# Fitting a helical minibinder to a peroxiredoxin

A tryptophan sits in one of the target's surface loops, in a site that also offers leucines, arginines and an acidic stretch of helix. The target is a thioredoxin-dependent peroxiredoxin from Maricaulaceae, and the binder is a 65-residue minibinder that meets it with two helices.

Target sequence: MFRTLLATAAAALVSTAALADLEPGEVAPDFTVEGYQAGEPVSFTLSEALAEGPVVVFFFPAAFTDGCETQAASFAESIGEFEALGARVVGITGGNTDRLSDFSTQHCASAFPVFAIADGMMSEYEVRMLARPGWTDRTTYVIDQSSHVVMTHNALSPYEHVDLSLEALRSISAAE

Starting binder: QKKRKRRLYKEFNKRLDRDFERKYFEHRARARARGGDEDDEDTFDKLYKQHQRKEDKHYDEYKKQ

Here is the predicted structure of the unmutated complex.
């Protein structure tokens, strides 16, 4: 008589753990983050930005790290292409966030804002750097206006994030 | 084909990332065993910089074809 409840609970827990990563087709959790663009304090809320267009969220390990300059410069160099596709680009990090204002003036060339990751986001977006607790990994999400992830790219290499993001945005535009 | 080359490039990047993580976790395990600092920032920075150089080299090779 007591068999039904135990089996159901165990199966649900395993399924939830397997779906913790954000893959294309999953809903992007809403968030509000605080940061800087060109040294100026700014706030960003995903749901508000998605009302205006798709959003590219790139998580990077820490302000003032080697790969961060390459990746941020690549996004800045292509910012006009993202804008032409109606997209907002934002960078988010858990590392060296006390230096983020200075970083926003030196490496991003004022092309897009950068933010300190908010509580709970590392788990919700699955962007914890396992090798360095407190740091984010290097993961880029493209999120459409229905709040669904359409592209996920996780790699410490900085080189493919921009091209893959632009390809995903062009696919959204072609489907519309 | 360009799609096959990009797939192989991305697969090798994952291997580089796993090698970096393995080296750093092995360092932490050794530091733990001798009572040292598992979160030594100098060692992390050194290993991370070595990893970044491998990524740059691999990208240069990928772009050359």

The interfaces here are model-generated, and their effects on binding are computed rather than measured. All mutations are in the binder. Each mutant is built from, and compared with, the best design so far, called the incumbent.

## The acidic helix and nearby loops

Q: Binder R6 forms salt bridges with target E160 and E167 and rests on L164. What's the verdict on R6E?

A: Unfavourable, with weaker predicted binding. E6 keeps no steady contact, and binder K10 leaves target H153. A negative side chain is probably repelled by the glutamates that attract arginine.

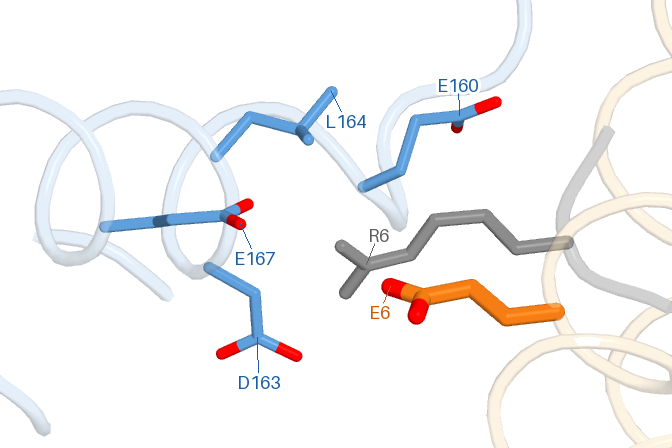
R6E near target E160, D163, L164 and E167, with the old side chain gray, the new one orange and the target's residues blue. Only one of the repeated predictions is pictured each time, with dashes for its possible hydrogen bonds; a bond that most other predictions lack is treated as absent in the text.

Q: Binder F25 lies against target L130 and A131, R28 grazes P133, and E55 contacts L156 and S157, hydrogen-bonding to the latter's backbone. Is combining F25M, R28Y and E55Q deleterious?

A: No, it is predicted to be about neutral, so the incumbent stays. M25 only brushes its partners, Y28 has none, and Q55 keeps the packing without the hydrogen bond. The lost contacts may matter little, or the effects may offset one another.

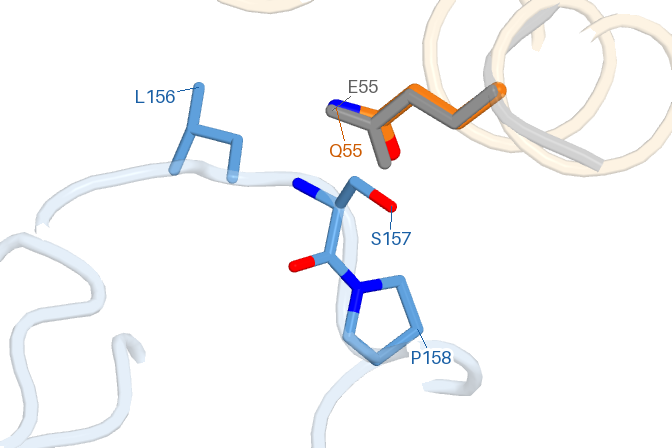
E55Q beside target L156, S157 and P158, with the old binder laid onto the new pose.

Q: Binder Y62 makes only glancing contact with target E160. Can the Y62N mutant out-bind the incumbent?

A: No, it is predicted to fall short. N62 has no steady partner, and binder R6 loses its salt bridge to E160. The tyrosine may help indirectly by supporting that pairing.

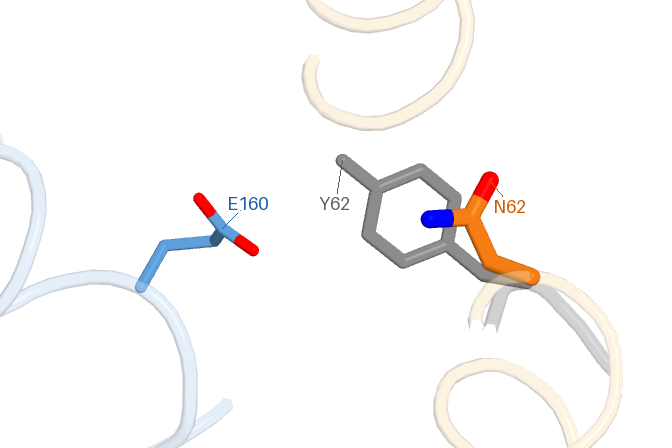
Y62N near target E160.

## Around the tryptophan loop

Q: Binder E41 pairs with target R132, Y48 hydrogen-bonds to R138, and K49 grazes D66. Is binding diminished with E41Y, Y48L and K49Q?

A: Yes, predicted binding is diminished. Y41 hydrogen-bonds to the backbone of target F64 and rests on T65 and W135, while Q49 hydrogen-bonds to D66. But L48 has no steady contact, and binder K10 and F25 lose their packing. The gains apparently fail to repay these losses and the missing links to both arginines.

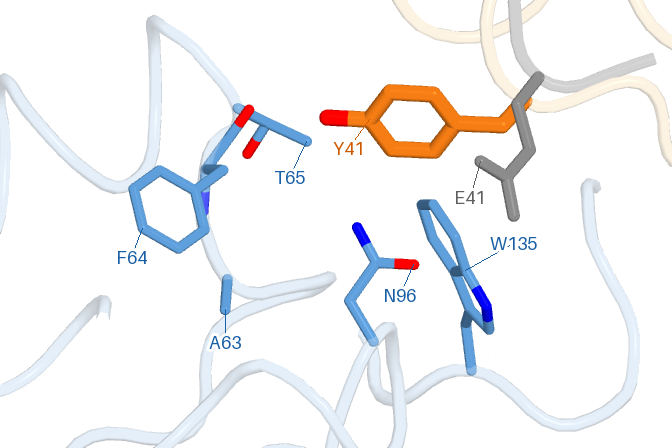
E41Y among target A63, F64, T65, N96 and W135, with the old binder laid onto the new pose.

Q: Binder F20, Y24 and F44 all touch target A131, with F20 also on L156 and F44 on R132 and W135. What's the verdict on F20Q, Y24E and F44Y?

A: Strongly unfavourable, with much weaker predicted binding. The model cannot place this mutant reliably. All three mutations add polarity to a largely nonpolar contact, a plausible cause, though none can be blamed alone.

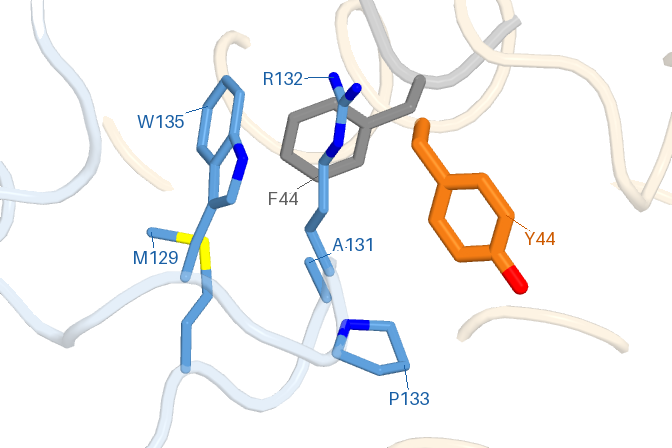
F44Y beside target M129, A131, R132, P133 and W135.

Q: Binder Y9 hydrogen-bonds to target S157 and leans on E160, Y24 touches A131, and D56 hydrogen-bonds to Y159. Are Y9F, Y24E and D56N together deleterious?

A: Yes, they are predicted to be deleterious, and the mutant's position on the target is uncertain. Losing the Y9 hydroxyl, putting a charge beside A131 or weakening the bond to Y159 could each contribute.

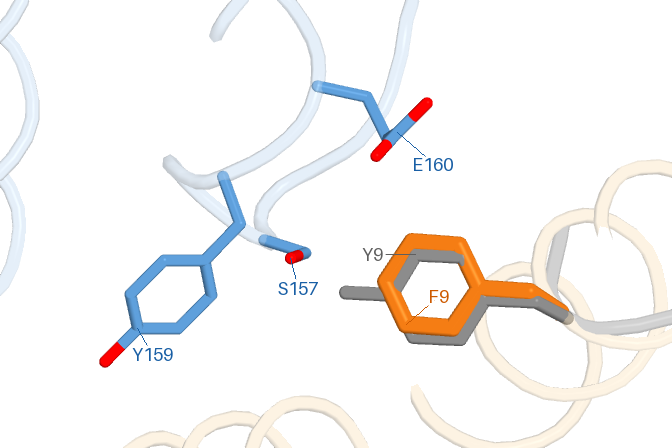
Y9F near target S157, Y159 and E160, with the mutant laid onto the earlier design's pose.

## The L156 loop and its flanks

Q: Binder E55 sits against target L156 and S157 and hydrogen-bonds to the S157 backbone. Can the E55H mutant out-bind the incumbent?

A: Yes, by prediction it can, and it becomes the incumbent. H55 keeps the packing and gives up the hydrogen bond, while binder Q52 gains one to the backbone of target L156. The ring may seat this turn of helix so that its neighbour can reach.

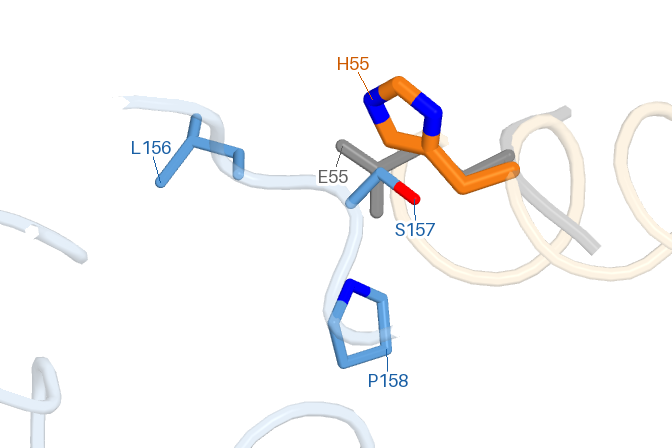
E55H beside target L156, S157 and P158.

Q: Binder R6 pairs with target E160 and E167, E41 pairs with R132, and Y59 lies on Y159. Is binding diminished with R6Q, E41S and Y59L?

A: Yes, it is expected to weaken. Q6 and L59 have no steady partners, and S41 only skims target N96 and W135. The binder shifts, gaining contacts at target M129 and A131 while its Y9, F25 and F44 each lose some packing. Removing charged and aromatic anchors together probably lets it slide.

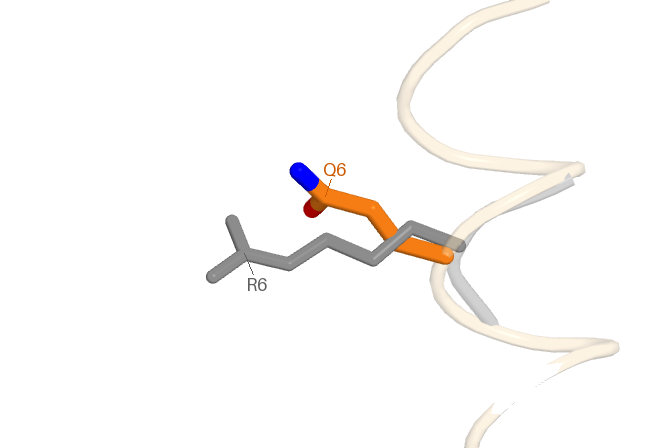
R6Q, with the old binder laid onto the new pose and no target residues drawn.

Q: Binder K14 and D17 hydrogen-bond to the backbone of target N154 and L156 respectively, and F44 covers A131, R132 and W135. What's the verdict on K14L, D17T and F44V?

A: Strongly unfavourable: predicted binding drops sharply, and no dependable arrangement emerges. Leucine's side chain cannot hydrogen-bond, threonine may not reach the backbone, and valine likely leaves a gap where the ring sat.

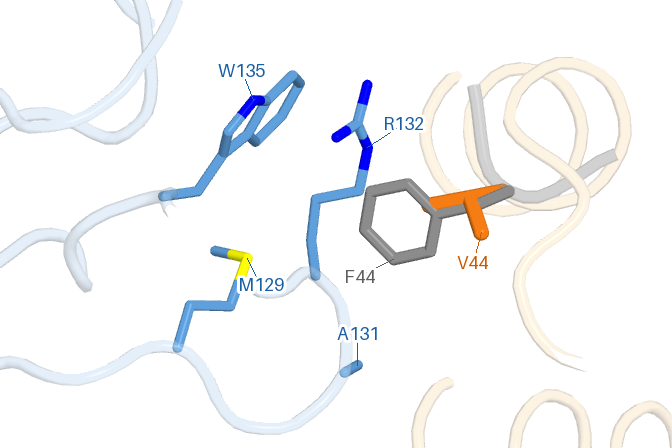
F44V near target M129, A131, R132 and W135, with the mutant laid onto the earlier design's pose.

Q: Binder Y9 rests on target E160, Y24 on A131 and Y59 on Y159. Is the combination Y9E, Y24F and Y59I deleterious?

A: Yes, severely so in the prediction. F24 touches target A131 and R132, but E9 brings a negative charge close to E160, and I59 loses Y159. The binder moves and makes some new contacts, while its E41 parts from R132. Repulsion and lost aromatic packing are likely contributors.

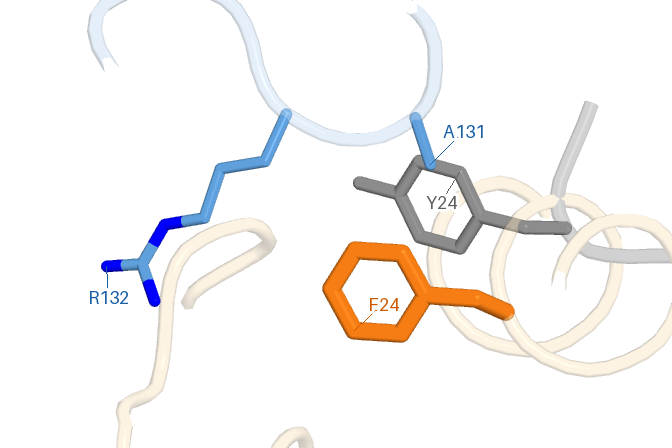
Y24F beside target A131 and R132.

Q: Binder E41 and K49 form salt bridges with target R132 and D66 respectively, while Y48 touches W135 and hydrogen-bonds to R138. Can a mutant with E41D, Y48H and K49P out-bind the incumbent?

A: No, it is predicted to fall far short, and its placement is unreliable. Proline removes the charge that pairs with D66 and probably disrupts the helix. The shorter side chains at 41 and 48 may also miss their partners.

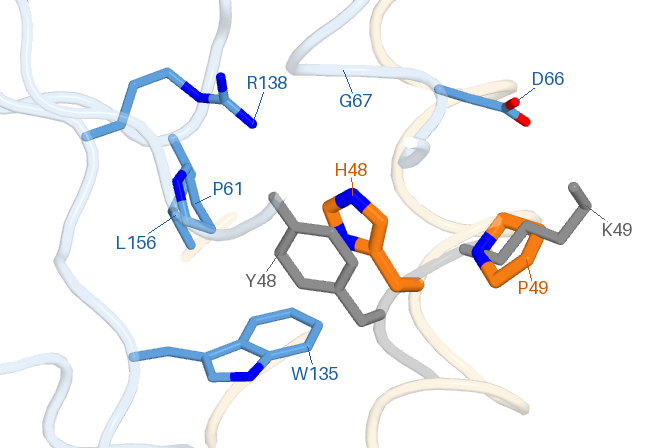
Y48H and K49P among target P61, D66, G67, W135, R138 and L156.

Q: Binder H55 nestles against target L156 and S157. Is binding diminished in the H55Q mutant?

A: Yes, modelled binding is diminished. Q55 touches the same residues, and binder Y9 regains its hydrogen bond to S157. However, binder Q52 and Y48 lose their bonds to target L156 and R138, and F25 leaves A131. Histidine's advantage therefore seems to work through other residues.

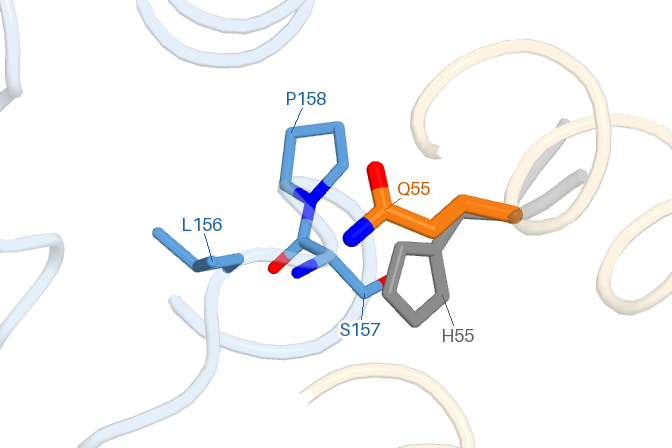
H55Q beside target L156, S157 and P158.

## From the D66 loop across the site

Q: Binder Y24 touches target A131, Y48 contacts W135 and R138, and Q52 hydrogen-bonds to the L156 backbone. What's the verdict on Y24V, Y48W and Q52M?

A: Favourable: predicted binding improves, and this mutant becomes the incumbent. W48 fits against target P61, M129, W135 and L156 and hydrogen-bonds to the D66 backbone. M52 lies on D66 and L156, V24 retains A131, and binder R28 bonds to the A131 backbone. Fuller nonpolar packing plausibly outweighs the hydrogen bonds given up, though the three mutations share the credit.

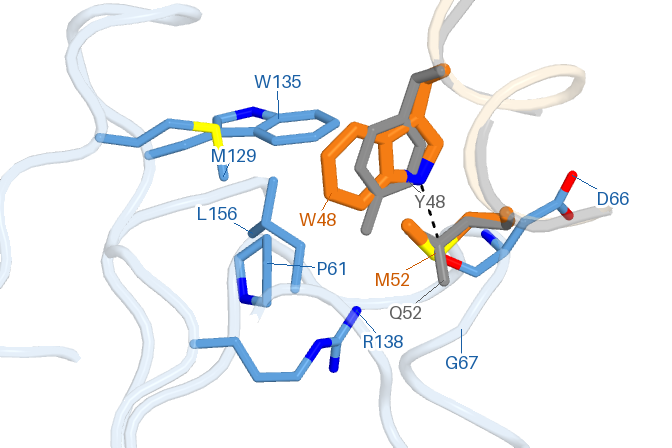
Y48W and Q52M among target P61, D66, G67, M129, W135, R138 and L156, with the old binder laid onto the new pose.

Q: Binder R6 pairs with target E160 and E167, D17 bonds to the L156 backbone, and W48 fills the space between P61, M129, W135 and L156. Are R6K, D17V and W48V together deleterious?

A: Yes, they are predicted to be highly deleterious, leaving no trustworthy model of the complex. Lysine keeps the charge, but valine can neither replace aspartate's hydrogen bond nor fill tryptophan's space, so those mutations are the likelier causes.

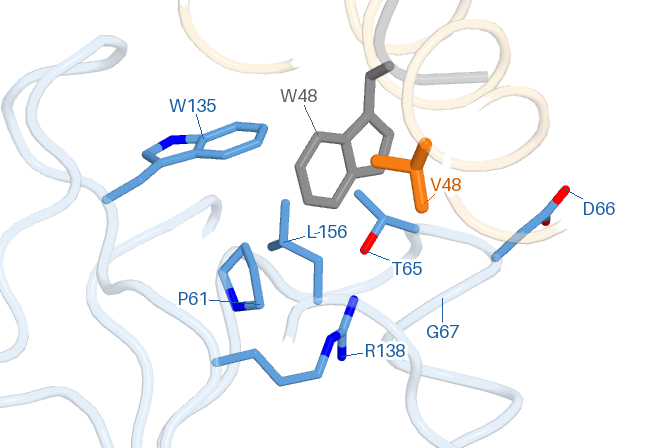
W48V among target P61, T65, D66, G67, W135, R138 and L156.

Q: Binder H55 now rests on target S157. Can H55Q out-bind this incumbent?

A: No, it is predicted to roughly tie, and H55 stays. Q55 keeps the S157 contact, while binder R6 and F25 pick up target L164 and A131. With methionine at binder position 52, there is no Q52 hydrogen bond to lose, which may explain why the same mutation now costs so little.

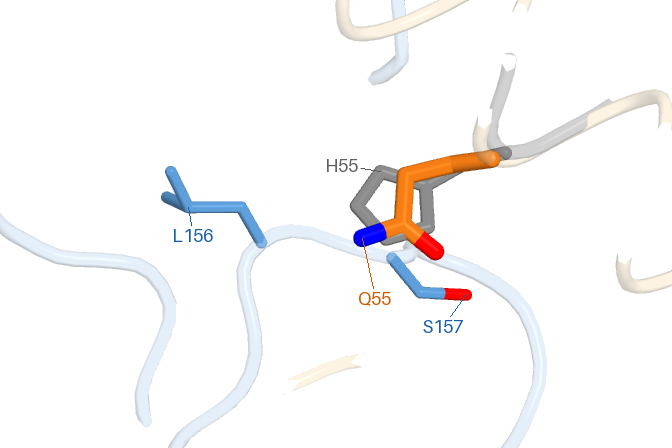
H55Q beside target L156 and S157.

## The whole interface

The best design carries Y24V, Y48W, Q52M and E55H. It is predicted to bind far better than the start, and its interface is modelled with confidence.

Final binder: QKKRKRRLYKEFNKRLDRDFERKVFEHRARARARGGDEDDEDTFDKLWKQHMRKHDKHYDEYKKQ

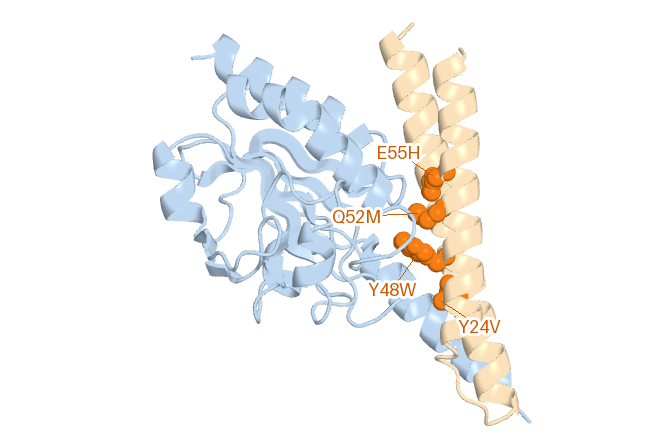
The final complex, with the target pale blue, the binder pale orange and the side chains that differ from the start as orange spheres.

The predictions favour a nonpolar centre. Binder W48 and M52 fill the space from the target's D66 loop to L156, aromatic F20 and F44 cover A131, and a small valine suffices at 24. Histidine at 55 helps alongside Q52, but glutamine does about as well in the final design.

Around that centre, they favour complementary charges: binder R6 for target E160 and E167, E41 for R132, and K49 for D66. Binder D17 bonds to the L156 backbone, D56 and Y59 hold Y159, and Y62 appears to support R6.

They disfavour acidic residues facing target E160, added polarity around A131, smaller side chains at binder positions 44, 48 and 59, and proline within the helix. Apart from the results at 6, 55 and 62, this advice rests on combined mutations and modelled contacts, so individual contributions remain uncertain.